# Side-chain swaps in a nanobody against a Nonomuraea protein

The target is an ankyrin repeat domain-containing protein from Nonomuraea, and the sequence used here may represent just one of its domains.

Target sequence: MRHPGPFGFLLEGWEDRSVWGWDEGTGSWWAQLWRNDLPDDPVADAPHVGIGPLYGQHVSAVSGLVPLIAVATGETPDHIDQLLAEGMR

The binding site combines strand residues, including D23, W30 and Q32, with several loops. One loop presents the largely nonpolar P53, L54 and Y55. Another carries the acidic D40 and D45, with W34 and the basic R17 nearby.

Starting nanobody: EVQLVESGGGLVKPGGSLRLSCAASGRTSSIYMMAWFRQAPGKEREFVSAIDYGGSTNYADSVKGRFTISRDNAKNSLYLQMNSLRAEDTAVYYCAAQLYSRDDSKDSYPIYWGQGTLVTVSS

Folding the sequences together gives this model.
């Protein structure tokens, strides 16, 4: 496995720049997702969904991202698992 | 491409206060989240507090009501006001920044870390 970050996350309704990866400092996975139907923050251009250690979430395995992203996107966990696997290719 | 330098650590008695600072330099326009973490000897690095660019804050339960995070976006600086300090707050405190970019490669999203500042709470 190549070292983390960032990997793609391609989901209809979400911007292609949506990404996820690994942080060595905390030993945790993270994700940043932008919705197509929401405006960008003009100052910070912040993601609409943030997951990971700076949100107080410690995600030690990729499988731990699946339920968090599923809740945030409204997708099934199986679909999110497939999308993460595809992004790592 | 972001550098973070912490300061303000030191020795303080239980019940005392300290204010930590973190100055960010480099590609600071892409910093979305800033945070404090800490690591006590023999323990894993743990989340203390975070603040986003818009000022929304999050705190670990162990520090709520005692610690206050703030940031100055114009100065690219992060602060942690620590009150009512306890022996269990003794740790090296690290500043962290998470970036994002609209048009950059995979290298544009890592979390950057400072070298840490030591806080010792002891009689």
């Amino acid at each position: 496995m190549r070292h983390p970050g960032p990997f793609g996350f391609l989901l209809e309704g979400w911007e292609d720049r949506s990404v996820w990866g690994w942080d060595e400092g905390t030993g945790s996975w993270w994700a940043q997702l932008w919705r197509n139907d929401l405006p960008d923050d003009p100052v910070a251009d912040a993601p609409h969904v943030g997951i990971g250690p700076l949100y107080g979430q410690h995600v030690s395995a990729v499988s731990g991202l699946v339920p968090l992203i599923a809740v945030a996107t409204g997708e099934t966990p199986d679909h999110i698992d497939q999308l993460l696997a595809e992004g790592m290719r | 491409e972001v550098q973070l330098v912490e300061s303000g650590g030191g020795l303080v008695k239980p019940g005392g206060s300290l204010r930590l600072s973190c100055a960010a330099s480099g590609r600071t326009s892409s910093i979305y989240m800033m945070a404090w973490f800490r690591q006590a000897p023999g323990k894993e690095r743990e989340f203390v507090s975070a603040i986003d660019y818009g000022g929304s804050t999050n705190y670990a339960d162990s520090v709520k009501g005692r610690f206050t995070i703030s940031r100055d976006n114009a100065k690219n600086s992060l602060y942690l006001q620590m009150n009512s300090l306890r022996a269990e707050d003794t740790a090296v405190y690290y500043c962290a920044a998470q970036l994002y970019s609209r048009d950059d490669s995979k290298d544009s999203y890592p979390i950057y870390w400072g070298q840490g500042t030591l806080v010792t709470v002891s009689s």

Both chains are numbered sequentially, without an antibody numbering scheme. All structures and binding outcomes described here are computed predictions, not experimental measurements.

In the starting model, binder residues M33, A35, F37, F47 and I111 gather around target L54. Binder Y100 and R102, in CDR3, meet the acidic loop, while framework residue W113 forms a hydrogen bond with target D23. Each variant is compared with its parent, the best design up to that point.

## 1. Q98Y

The CDR3 swap Q98Y has a strongly negative predicted effect. The parent's glutamine lightly brushes target W30, Q32, L54 and Y55, whereas the tyrosine variant cannot be placed reliably on the target. A rigid aromatic ring may be too large for this enclosed position. Q98 stays.

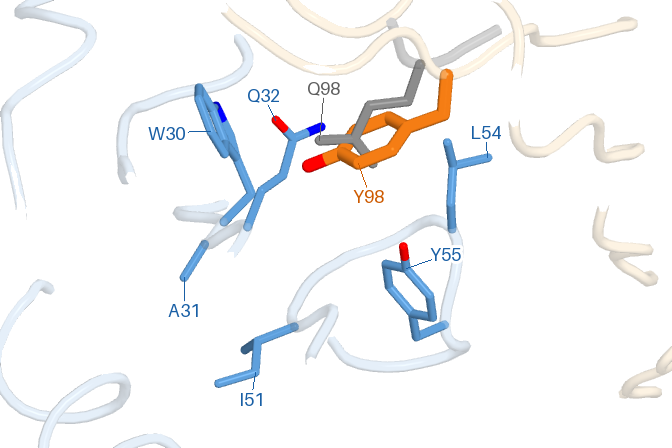
Q98Y near target W30, Q32, L54 and Y55, with the old side chain in gray, the new one in orange and target residues in blue. The close-ups each come from a single predicted structure, whose polar contacts are dashed; the text follows the consensus of the predictions, so the two can differ.

## 2. A50G

With A50G in CDR2, predicted binding is essentially unchanged. Alanine and glycine both merely graze target L54, so the methyl group seems to contribute little. Elsewhere, binder F47 gains contact with target Y55, and binder W113 loses its hydrogen bond to target D23. The parent is retained.

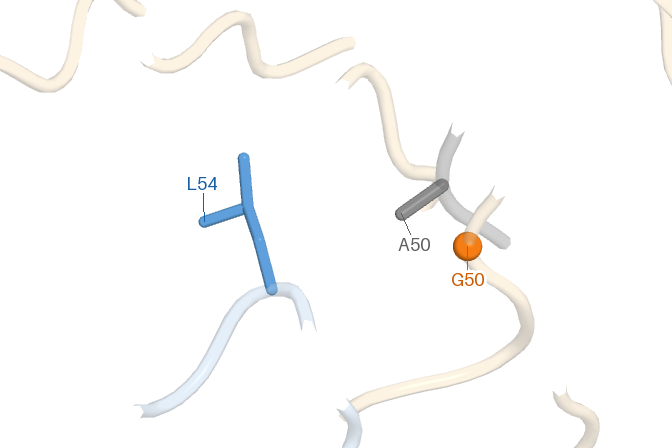
A50G beside target L54.

## 3. Y53L/R102S

Combining Y53L in CDR2 with R102S in CDR3 gives a variant that ranks about level with the parent. Binder Y53 rests against target V43, which leucine hardly reaches. Binder R102 lies against target R17 and D45 and forms a salt bridge with D40, while serine has no lasting contact. Binder Y100 also loses touch with target P47.

The salt bridge may be worth little because it comes with repulsion from target R17, although the paired swaps obscure their separate effects. Neither is kept.

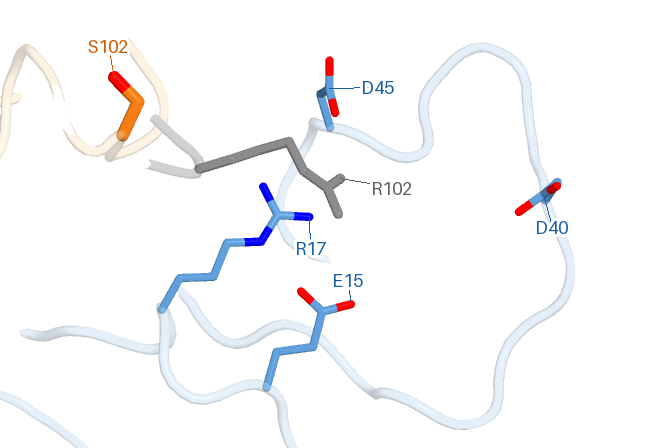
R102S with target E15, R17, D40 and D45.

## 4. R102H

On its own, R102H makes no appreciable difference to predicted binding. Histidine gives up the arginine's contacts, including both the attraction to target D40 and the close approach to R17. This supports the inference that the two roughly cancel. The parent keeps R102.

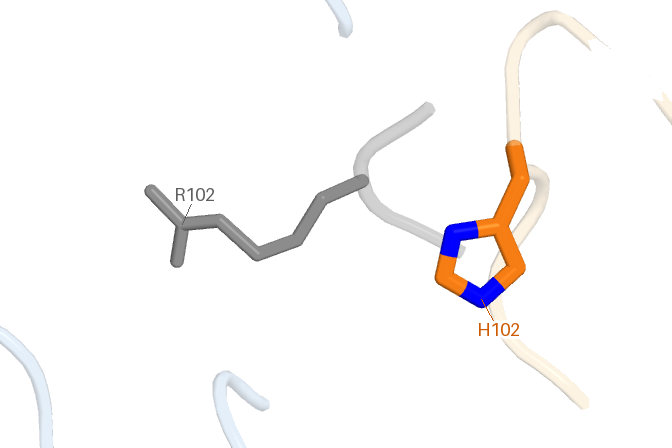
R102H, with the old binder overlaid on the new pose and no target residue near enough to show.

## 5. Y100F

The predicted effect of Y100F in CDR3 is neutral. Tyrosine lies against target W34, D45, A46 and P47 and forms a hydrogen bond with the backbone of A44. Phenylalanine, lacking the hydroxyl, loses that bond and the W34 contact but preserves the rest. The hydroxyl therefore appears dispensable, though removing it gains nothing, and the swap is dropped.

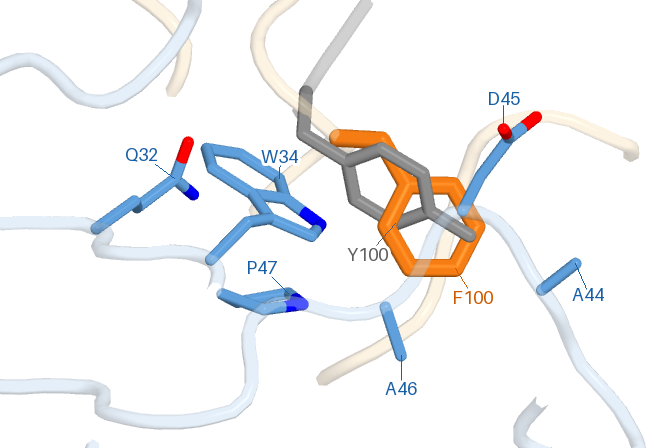
Y100F among target W34, A44, D45, A46 and P47.

## 6. L99H/Y109G

The double CDR3 swap L99H/Y109G is predicted to improve binding. Binder residue 99 keeps its hydrogen bond to target Q32, which it makes through its backbone. Binder Y109 covers target P6, V19 and W30, whereas glycine only skims W30.

These contacts do not explain the gain. Glycine might let the loop settle more comfortably, or histidine might suit its surroundings better, but neither swap can be credited alone. Both pass into the new parent.

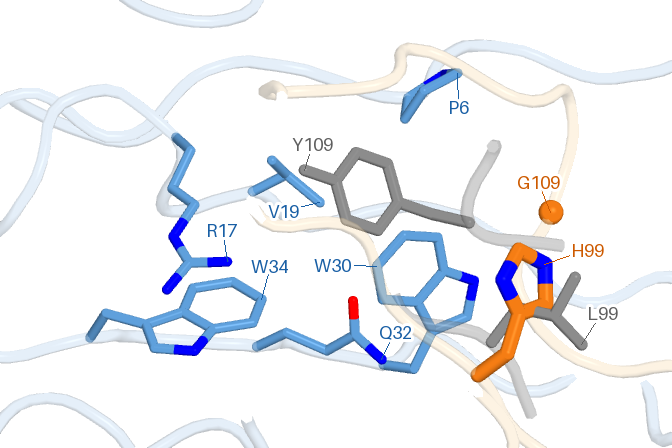
L99H and Y109G with target P6, V19, W30 and Q32.

## 7. D104N

D104N, also in CDR3, leaves the ranking about where it was. Aspartate has only marginal contact with target R17, and the uncharged asparagine has no persistent partner. Binder F47 also loses its contact with target L54. The negative charge seems to matter little at this distance, and D104 remains.

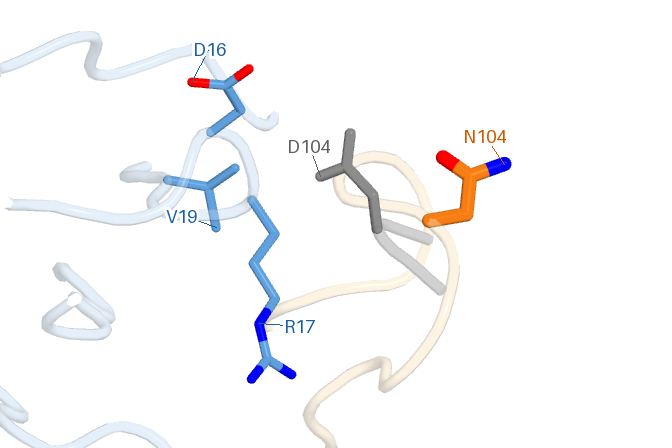
D104N near target D16, R17 and V19.

## 8. A35I

Introducing A35I in CDR1 produces a far poorer predicted binder. The alanine methyl group sits directly against target L54, and with isoleucine the model finds no convincing bound arrangement. The likely reason is crowding: a larger, branched side chain would occupy space that the target's leucine needs. Added hydrophobic bulk is useful only where it fits, and A35 is retained.

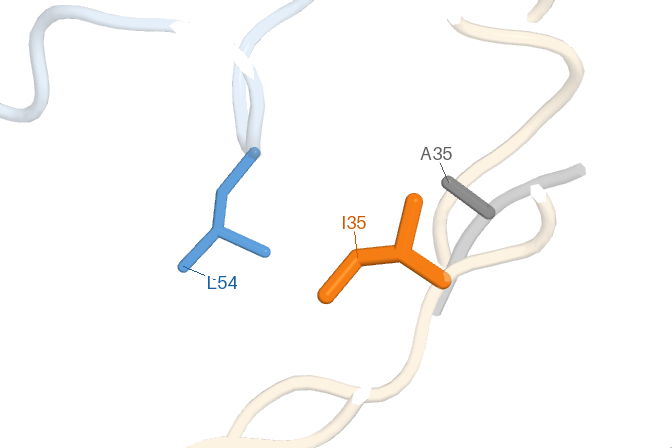
A35I next to target L54.

## 9. D104H

The D104H variant is predicted to bind about as well as the parent. Where aspartate scarcely reaches target R17, histidine lies against R17 and V19 and forms a hydrogen bond with the R17 backbone. The cost of removing water from these polar groups may offset the new interactions. The swap is not carried forward.

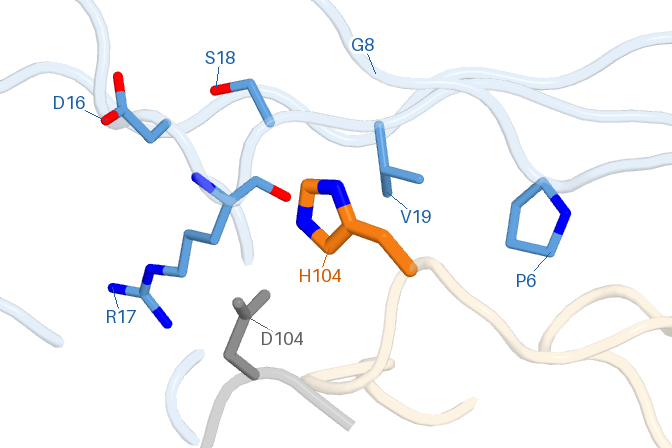
D104H with target D16, R17, S18 and V19, the old binder overlaid on the new pose.

## 10. I111T

Near the end of CDR3, I111T is predicted to impair binding. Isoleucine fits against target D23, P53 and L54. The smaller, polar threonine forms a hydrogen bond with D23 but gives up the close fit to P53 and L54. That bond apparently cannot repay the loss of nonpolar contact, so I111 stays.

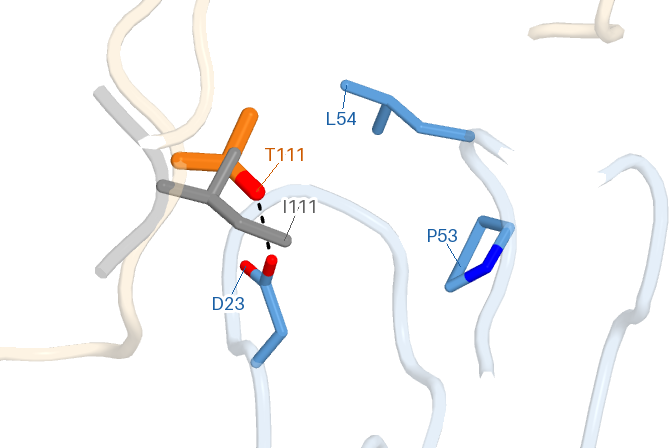
I111T beside target D23, P53 and L54.

## 11. S101K/R102T

Together, the CDR3 swaps S101K/R102T have little predicted effect. Binder S101 only grazes target R17, while lysine reaches P6 and bonds to Q32 through its own backbone. In this parent, binder R102 lies against the like-charged target R17, and threonine makes no regular contact. The changes look helpful, so the contacts leave the neutral result unexplained. Neither swap is adopted.

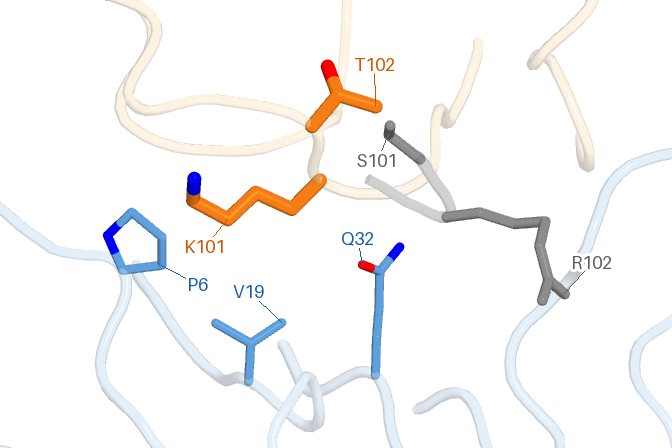
S101K and R102T with target P6, V19 and Q32, the old binder overlaid on the new pose.

## 12. M33T/Y53L

A variant carrying M33T in CDR1 and Y53L in CDR2 is predicted to bind more weakly. Methionine spans target L54 and Y55, but the shorter threonine reaches only L54. At binder position 53, both side chains meet target V43.

Losing the Y55 contact is the more plausible cause, especially as Y53L was part of a neutral pair earlier, but no variant isolates either swap. The parent stands.

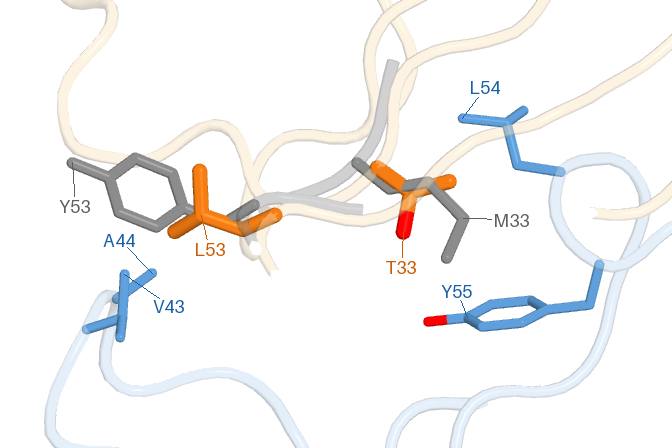
M33T and Y53L with target V43, A44, L54 and Y55.

## 13. N58G

Predicted binding holds steady with N58G in CDR2. The asparagine bonds to the backbone of target Y55 in the starting model, but in this parent it only brushes Y55 and G56. Glycine loses even that, suggesting that the side chain is peripheral. With no gain from the swap, N58 remains.

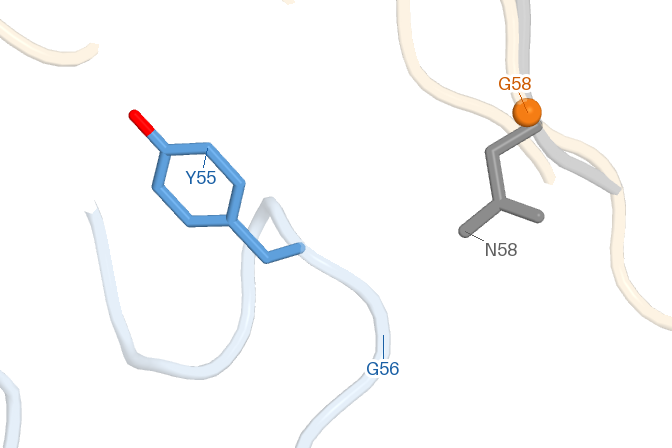
N58G near target Y55 and G56.

## 14. I111A

The I111A variant ranks far lower than the parent. In place of isoleucine's fit against target D23, P53 and L54, alanine makes only glancing contact with D23 and L54. The disturbance spreads: binder Q98 now meets target L54, binder F47 loses it, and binder H99 loses its backbone hydrogen bond to target Q32.

The predicted penalty grows as the side chain shrinks from threonine to alanine, which suggests that nonpolar bulk here helps seat the wider interface. I111 is kept.

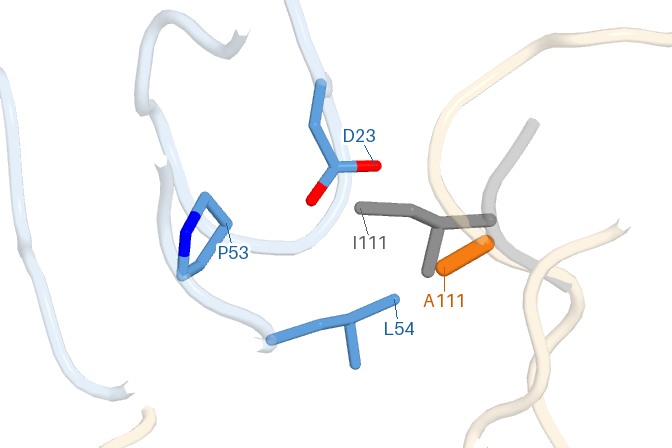
I111A beside target D23, P53 and L54.

## 15. Y100R

With Y100R in CDR3, the nanobody is predicted to bind more tightly. The parent's tyrosine contacts target W34, A44, D45 and A46 and forms hydrogen bonds with the backbones of A44 and D45. Arginine keeps the W34 and D45 contacts and trades those bonds for a salt bridge with D45.

Its long side chain can lie along tryptophan while delivering a positive charge to the acidic loop. That attraction presumably outweighs repulsion from nearby target R17. Y100R joins L99H/Y109G in the parent.

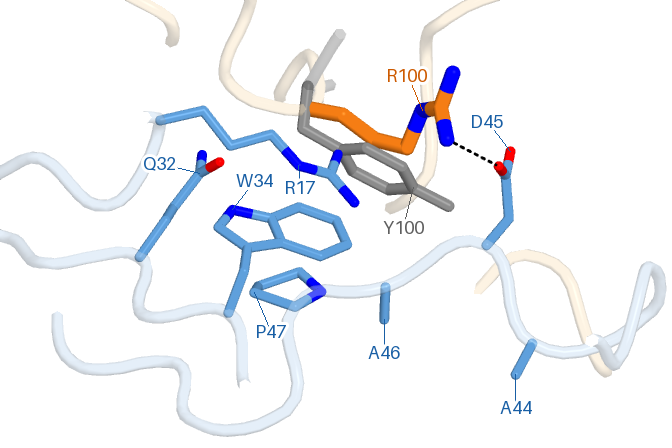
Y100R among target R17, W34, A44, D45 and A46.

## 16. K106E

Reversing a CDR3 charge with K106E leaves predicted binding much the same. Lysine makes only slight contact with target P6, and glutamate has no consistent partner. The position probably lies too far toward the edge for its charge to matter, and K106 stays.

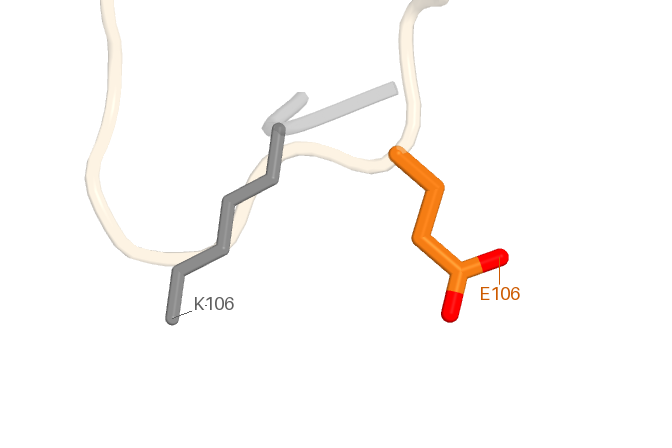
K106E, with the old binder overlaid on the new pose and no target residue near enough to show.

## 17. S108R

The predicted effect of S108R in CDR3 is positive. Serine lightly touches target P6, and arginine extends that faint contact to V19 and W30. The longer side chain may loosely cover this nonpolar patch or influence the loop's shape, but such slight contacts do not establish a cause. The swap is kept.

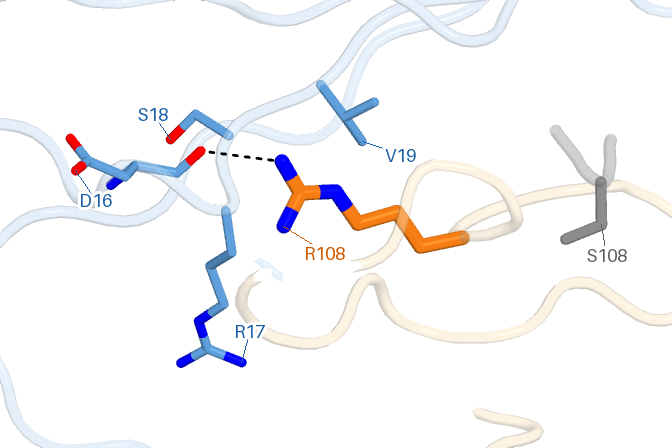
S108R near target D16, R17, S18 and V19.

## The final design and what the target wants

The best design overall carries L99H/Y100R/S108R/Y109G. It ranks far higher than the starting nanobody, and its interface is predicted with confidence.

Final sequence: EVQLVESGGGLVKPGGSLRLSCAASGRTSSIYMMAWFRQAPGKEREFVSAIDYGGSTNYADSVKGRFTISRDNAKNSLYLQMNSLRAEDTAVYYCAAQHRSRDDSKDRGPIYWGQGTLVTVSS

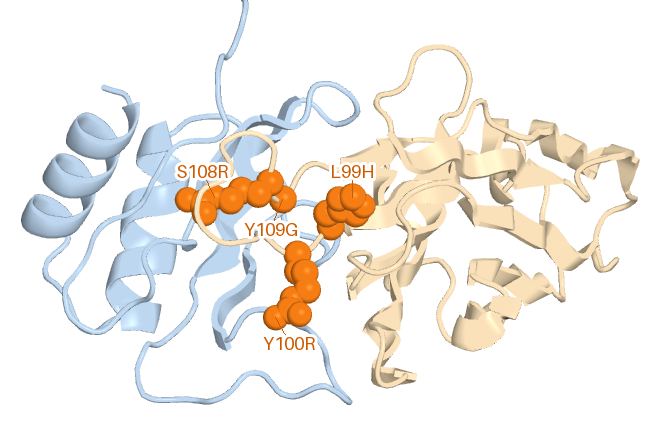
The final complex, with the target in pale blue, the binder in pale orange and side chains that differ from the start as orange spheres.

The predictions favor a closely fitted nonpolar socket around target L54 and its neighbors P53 and Y55, built from binder M33, A35, F37, F47 and I111. They prefer a small side chain at position 35, a bulky hydrophobic one at 111 and, less certainly, a long one at 33. Avoid crowding the socket, as A35I and Q98Y probably do, or hollowing it out at 111. Framework residues F37 and F47, along with W113 at target D23, contribute modelled contacts but are untested by swaps.

At the acidic loop, the predictions favor arginine at binder position 100, which in the final model lies against target W34 and forms salt bridges with D40 and D45. Beside it, binder H99 and S101 hold target Q32 through backbone hydrogen bonds. Arginine is also favored at 108, and H99 and G109 are favored as a pair.

The swaps tried at binder positions 50, 58, 102, 104 and 106 make little predicted difference, even when they add contacts. The better predicted binders preserve the fit around target L54 and make their gains in CDR3.